# Minibinder substitutions against a Gemmatimonadota chemotaxis protein

A strand valine stood out in the binding site of this chemotaxis signal transduction protein from Gemmatimonadota, offering the starting minibinder both a side chain to pack against and a backbone to hydrogen-bond with. The site also included a proline-rich loop and a pair of glutamates.

Target sequence: MSVLAVHAGGAEFGIPADRVREVLRPPPLTRVPAPPPGILGVAQVRGTVLAVMDLGARLGMAPVASDGRLVVVWGRGREAVGLLVDRVVGLAEAEDGESAPPAEAEAALPAGWLAGVSAPAPGRRVALLHLERVLGEEAT

Starting binder, 64 residues: LNRRYNLSGRPTIAEVRQYVEGLNVLVEIGPDVTDRTIEEVARKYDVDEDVLEDLLDYVRALAQ

All structures and outcomes here were computed by predicting each complex and evaluating its interface, and none was measured. Each variant was made from, and compared with, the best design so far, called the template.

## E to T at position 21 and V to D at position 59

In the binder's first helix, E21 lay near the like-charged target E79, while V59 in the third helix rested against target Q44. The variant underperformed in silico and was dropped. It had no reliable pose. A carboxylate may have been costly where valine had packed, but the two effects could not be separated.

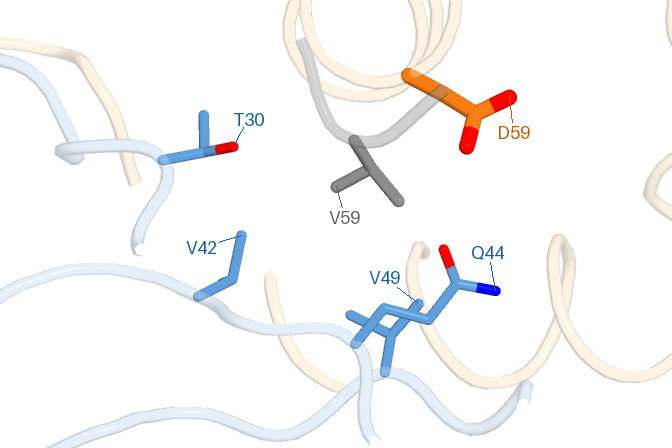
V to D at position 59, overlaid on the template's pose, with the old side chain gray, the new one orange and target T30, V42, Q44 and V49 blue. In every panel, a dashed line is a polar contact in that particular model; the description keeps to bonds found in a majority of the models.

## L to M at position 23

Binder L23, in the first helix, leaned on target V49. With methionine there, the design came out behind in the prediction. Its placement was uncertain, and one possible reason was that flexible methionine covered the valine less well than branched leucine.

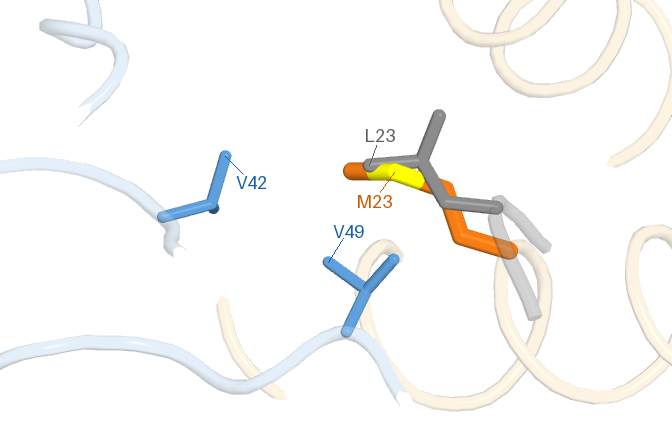
L to M at position 23, beside target V42 and V49.

## V to L at position 20

From the first helix, binder V20 touched the target strand at V49, L50 and A51. The modelled interface deteriorated with leucine. No dependable pose emerged, perhaps because the longer side chain held the helix away from the strand.

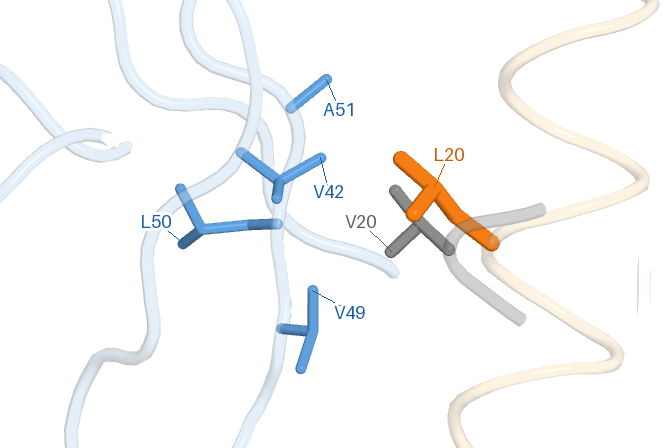
V to L at position 20, with target V42, V49, L50 and A51.

## V to L at position 20 and V to S at position 27

The same replacement of V20, over target V49 to A51, was paired with a serine for binder V27, which only grazed target Q44, G47 and V49. This pair also underperformed in silico. New contacts could not be assigned. Leucine alone had already been a setback, so serine's own effect remained unclear.

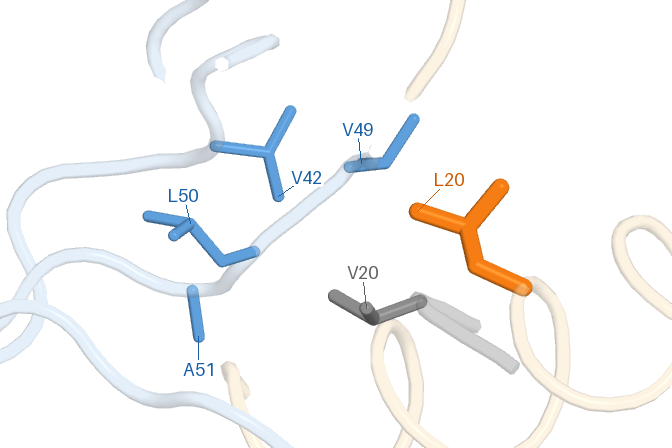
V to L at position 20, overlaid on the template's pose near target V42, V49, L50 and A51.

## G to W at position 9

G9, in the binder's N-terminal loop, made no consistent contact with the target. Tryptophan left the prediction about level, and the template stayed. The new ring lay against target V32 and P33, but binder R10 lost its packing with target P35 and P36 and its hydrogen bond to the P35 backbone. Gain and loss may have cancelled.

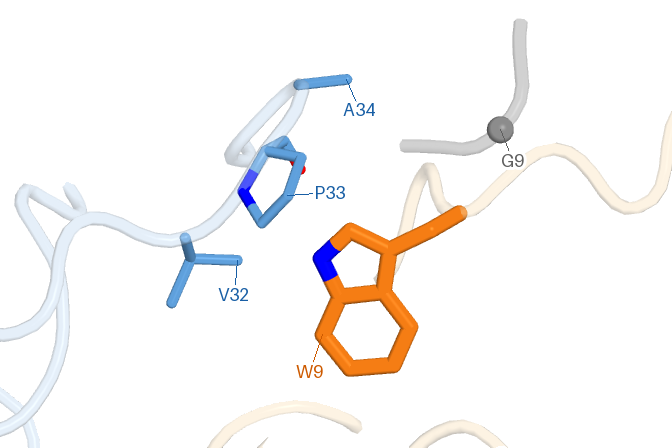
G to W at position 9, with target V32, P33 and A34.

## V to I at position 16

Binder V16, in the first helix, sat against target P36 and I39. The isoleucine variant performed much like the template in silico and was not kept. I16 touched target V32 and P36, while binder I13 lost contact with target R58. The extra carbon apparently shifted the hydrophobic packing without improving it.

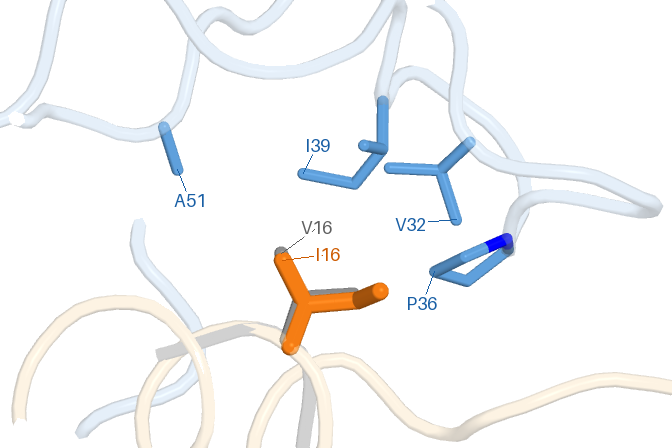
V to I at position 16, among target V32, P36, I39 and A51.

## R to P at position 10

The binder's loop residue R10 ran along target A34, P35 and P36 and hydrogen-bonded to the P35 backbone. Proline made little difference to the prediction, so the template was retained. P10 touched only A34, which suggested that arginine's other contacts were worth little, or that a stiffer loop made up for them.

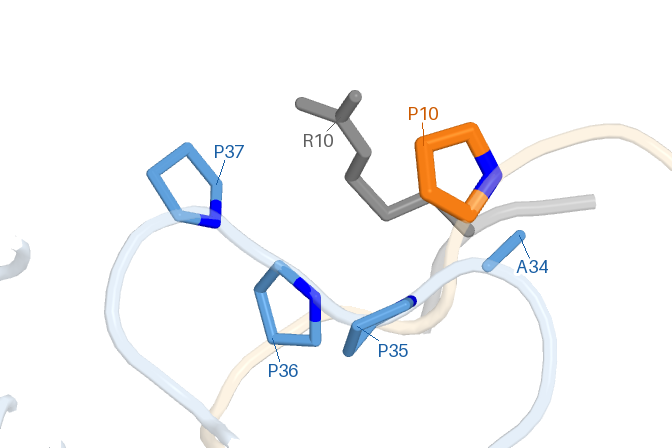
R to P at position 10, alongside target A34 to P37.

## R to K at position 17 and N to Y at position 24

In the first helix, binder R17 formed salt bridges with target E79 and E137 and a hydrogen bond to the target backbone at L135. Binder N24 packed against target V49 and bonded to its backbone. The variant came out far behind in the prediction. There was no trustworthy pose to inspect. Bulky tyrosine probably could not reproduce the small amide's backbone bond, although this variant alone could not apportion the loss.

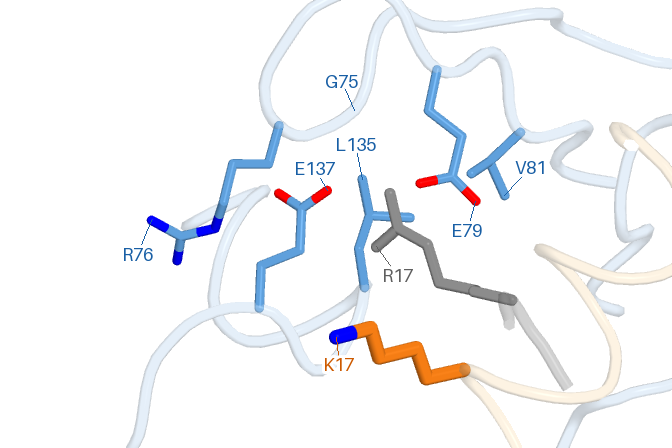
R to K at position 17, overlaid on the template's pose near target E79, V81, L135 and E137.

## R to L at position 17 and N to Q at position 24

These substitutions again replaced R17, the partner of target E79, L135 and E137, and N24, the partner of target V49. The result was roughly a tie in silico, and neither was carried forward. L17 touched E79 but made no salt bridges, while Q24 bonded to the target backbone at G47 and V49. Binder V20 gained contact with target E79, and binder V27 with target Q44 and G47, whereas binder P11 and V16 lost target P36 and I39, respectively. Keeping an amide at position 24 plausibly preserved the hold on the strand.

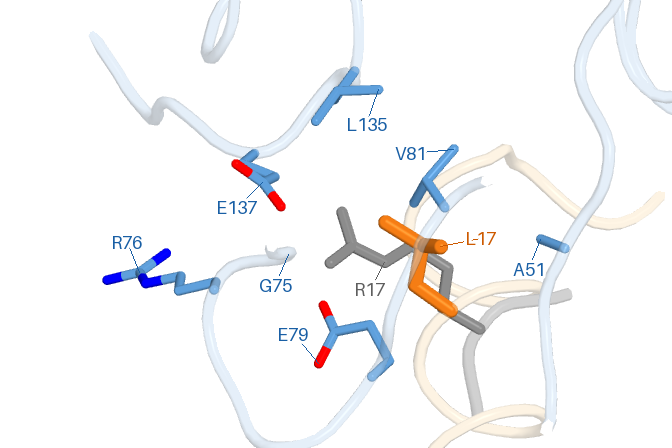
R to L at position 17, with target A51, E79, V81, L135 and E137.

## V to L at position 20 and V to H at position 59

Binder V20 had rested on target V49, L50 and A51, and binder V59 on target Q44. With both replaced, the modelled interface deteriorated. The binder could not be placed with confidence. Crowding by L20 may have been enough to explain this, leaving histidine's part unknown.

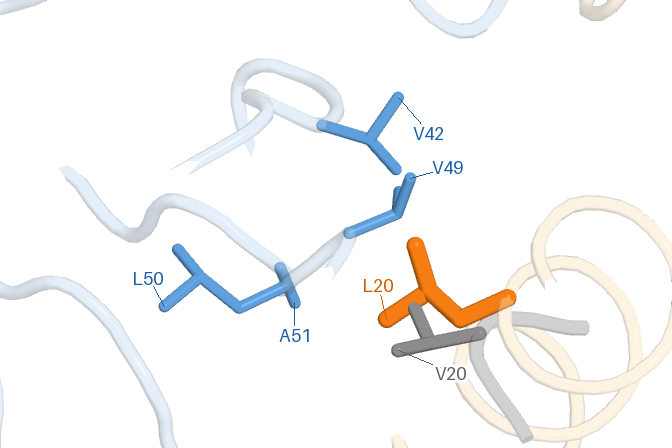
V to L at position 20, shown with target V42, V49, L50 and A51.

## R to K at position 17

Lysine alone now replaced the arginine that engaged target E79, E137 and the L135 backbone. The variant ran about even with the template in the prediction and was set aside. K17 kept only the E137 salt bridge, and binder V59 lost contact with target Q44. Arginine's full network therefore seemed dispensable, pointing to tyrosine at position 24 as the likelier cause of the earlier large loss.

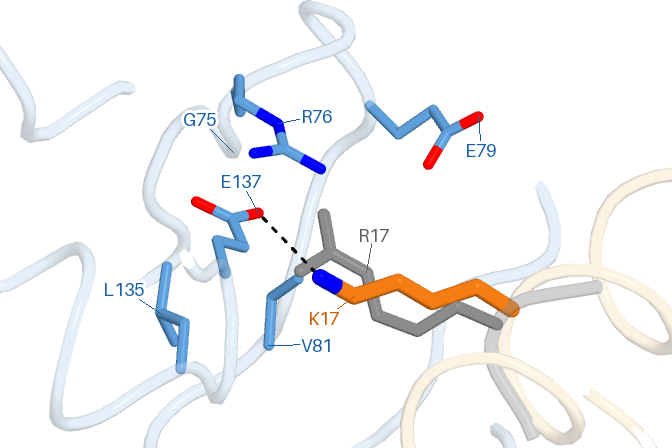
R to K at position 17, near target E79, V81, L135 and E137.

## Y to E at position 58

Binder Y58, in the third helix, lay against target T30. The glutamate variant outperformed the template in silico and took its place. E58 still touched T30. Elsewhere, binder R17 gained a hydrogen bond to the backbone of target G136 and stopped packing against E137, and binder I13 lost target R58. These contacts did not clearly explain the gain.

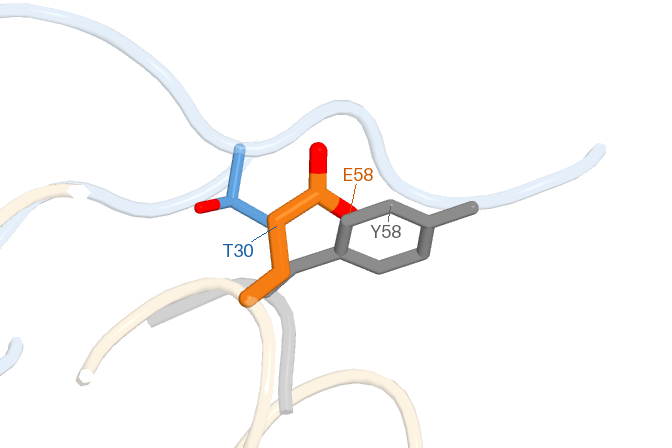
Y to E at position 58, beside target T30.

## E to R at position 21

On the template carrying E58, arginine replaced binder E21, whose negative charge sat close to target E79. The design came out behind in the prediction. No reliable pose showed whether a salt bridge formed. The original glutamate may have served the binder's own helix, for instance by pairing with R17 one turn away.

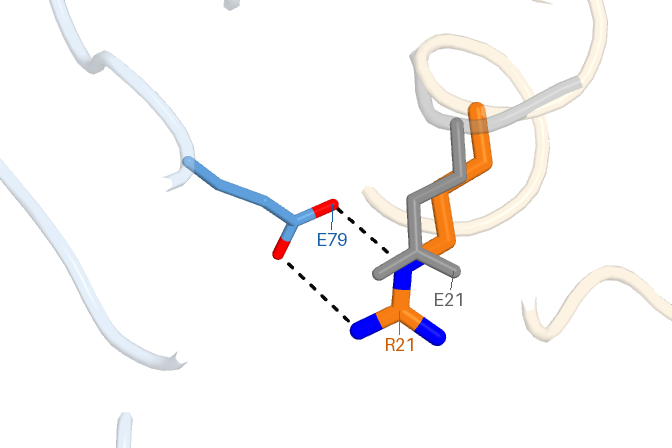
E to R at position 21, with target E79.

## R to Y at position 17

In this template, binder R17 formed a salt bridge with target E79 and bonded to the target backbone at L135 and G136. The modelled interface improved with tyrosine, which joined E58 in the template. Y17 packed against target A51, V81 and L135 while keeping the L135 hydrogen bond. The ring probably suited this hydrophobic patch, with its hydroxyl still able to satisfy the backbone.

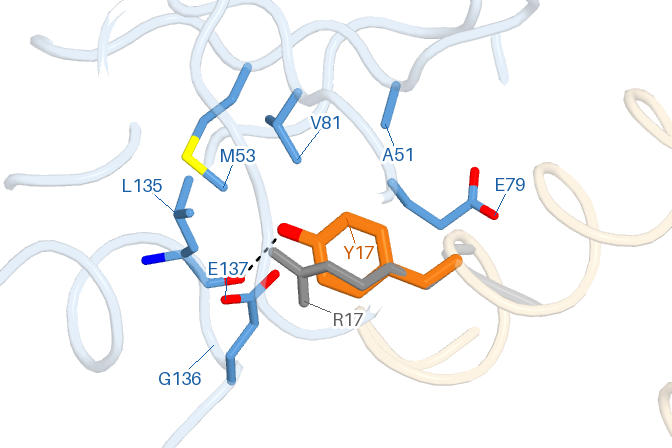
R to Y at position 17, among target A51, M53, E79, V81 and L135.

## R to Y at position 3

R3, near the binder's N terminus, touched target P33. Tyrosine neither helped nor hurt appreciably in silico and was not adopted. Y3 made no lasting target contact, so the original one had probably contributed little.

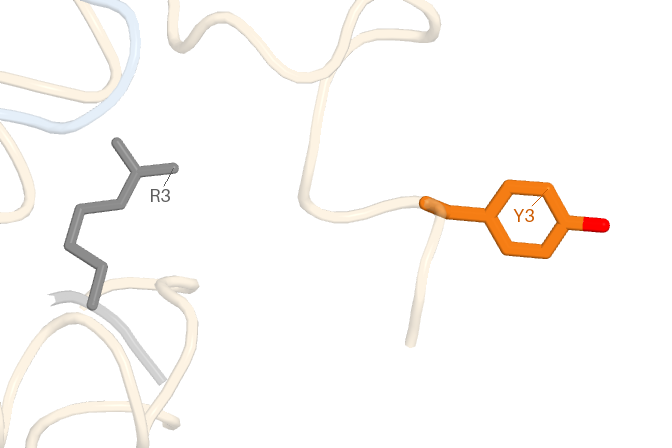
R to Y at position 3, with the old binder overlaid on the new pose and no target residue close enough to draw.

## R to P at position 10 and P to L at position 11

In the binder's loop, R10 touched target P35 and P36 and bonded to the P35 backbone, while P11 only brushed target V32, P33, A34 and P36. The variant came out far ahead in the prediction and became the template.

P10 scarcely reached A34, but L11 packed against V32 and formed a backbone-to-backbone hydrogen bond with A34. Binder Y5 and V51 also gained contact with target P33, and binder L55 with target V32. Unlike proline, leucine has a backbone NH to donate, which may have let the two loops pair. Proline at position 10 had changed little on an earlier template, hinting that L11 mattered more, but L11 was never tested alone and the two may have cooperated.

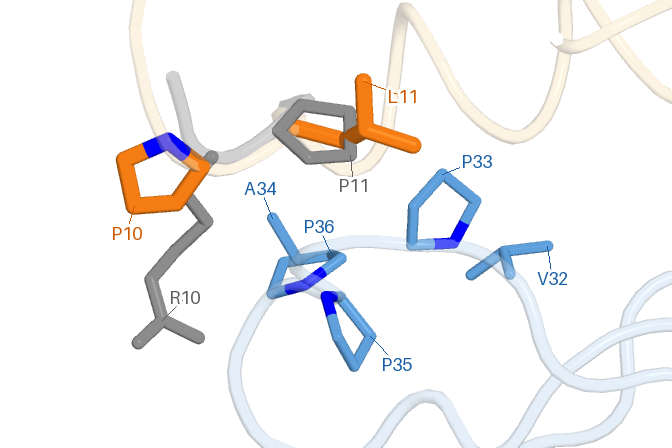
R to P at position 10 and P to L at position 11, along target V32 to P36.

## The final design

The best design carried R to P at position 10, P to L at position 11, R to Y at position 17 and Y to E at position 58. It far outperformed the starting binder in silico, and its interface was predicted with confidence.

Final binder: LNRRYNLSGPLTIAEVYQYVEGLNVLVEIGPDVTDRTIEEVARKYDVDEDVLEDLLDEVRALAQ

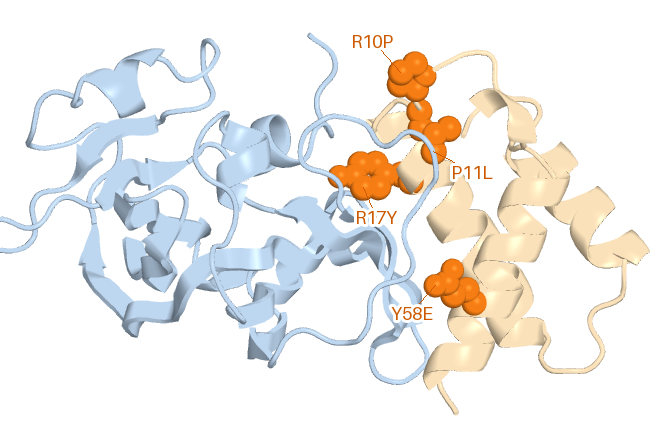
The final complex, with the target pale blue, the binder pale orange and side chains that differ from the start as orange spheres.

## What the predictions favored

Along the target strand from V49 to A51, the predictions favored a compact valine at binder position 20, leucine at 23 and an amide at 24 that could bond to the V49 backbone. At position 17 they preferred tyrosine, which combined packing on target A51 and V81 with a hydrogen bond to the L135 backbone. Salt bridges there appeared optional.

At the target's proline-rich loop, they favored binder P10 together with L11, which supplied a hydrophobic side chain and a backbone bond to target A34. Binder Y5, L7, I13, V16, V51 and L55 added largely nonpolar cover over target V32, P33, P36 and I39. In the third helix, glutamate was preferred to tyrosine at 58, alongside packing from V59 and L62.

The predictions disfavored leucine at binder position 20, methionine at 23, charge reversal at 21 and probably tyrosine at 24. Threonine at 21, serine at 27 and aspartate or histidine at 59 appeared only in pairs that underperformed, so their individual effects remained unresolved.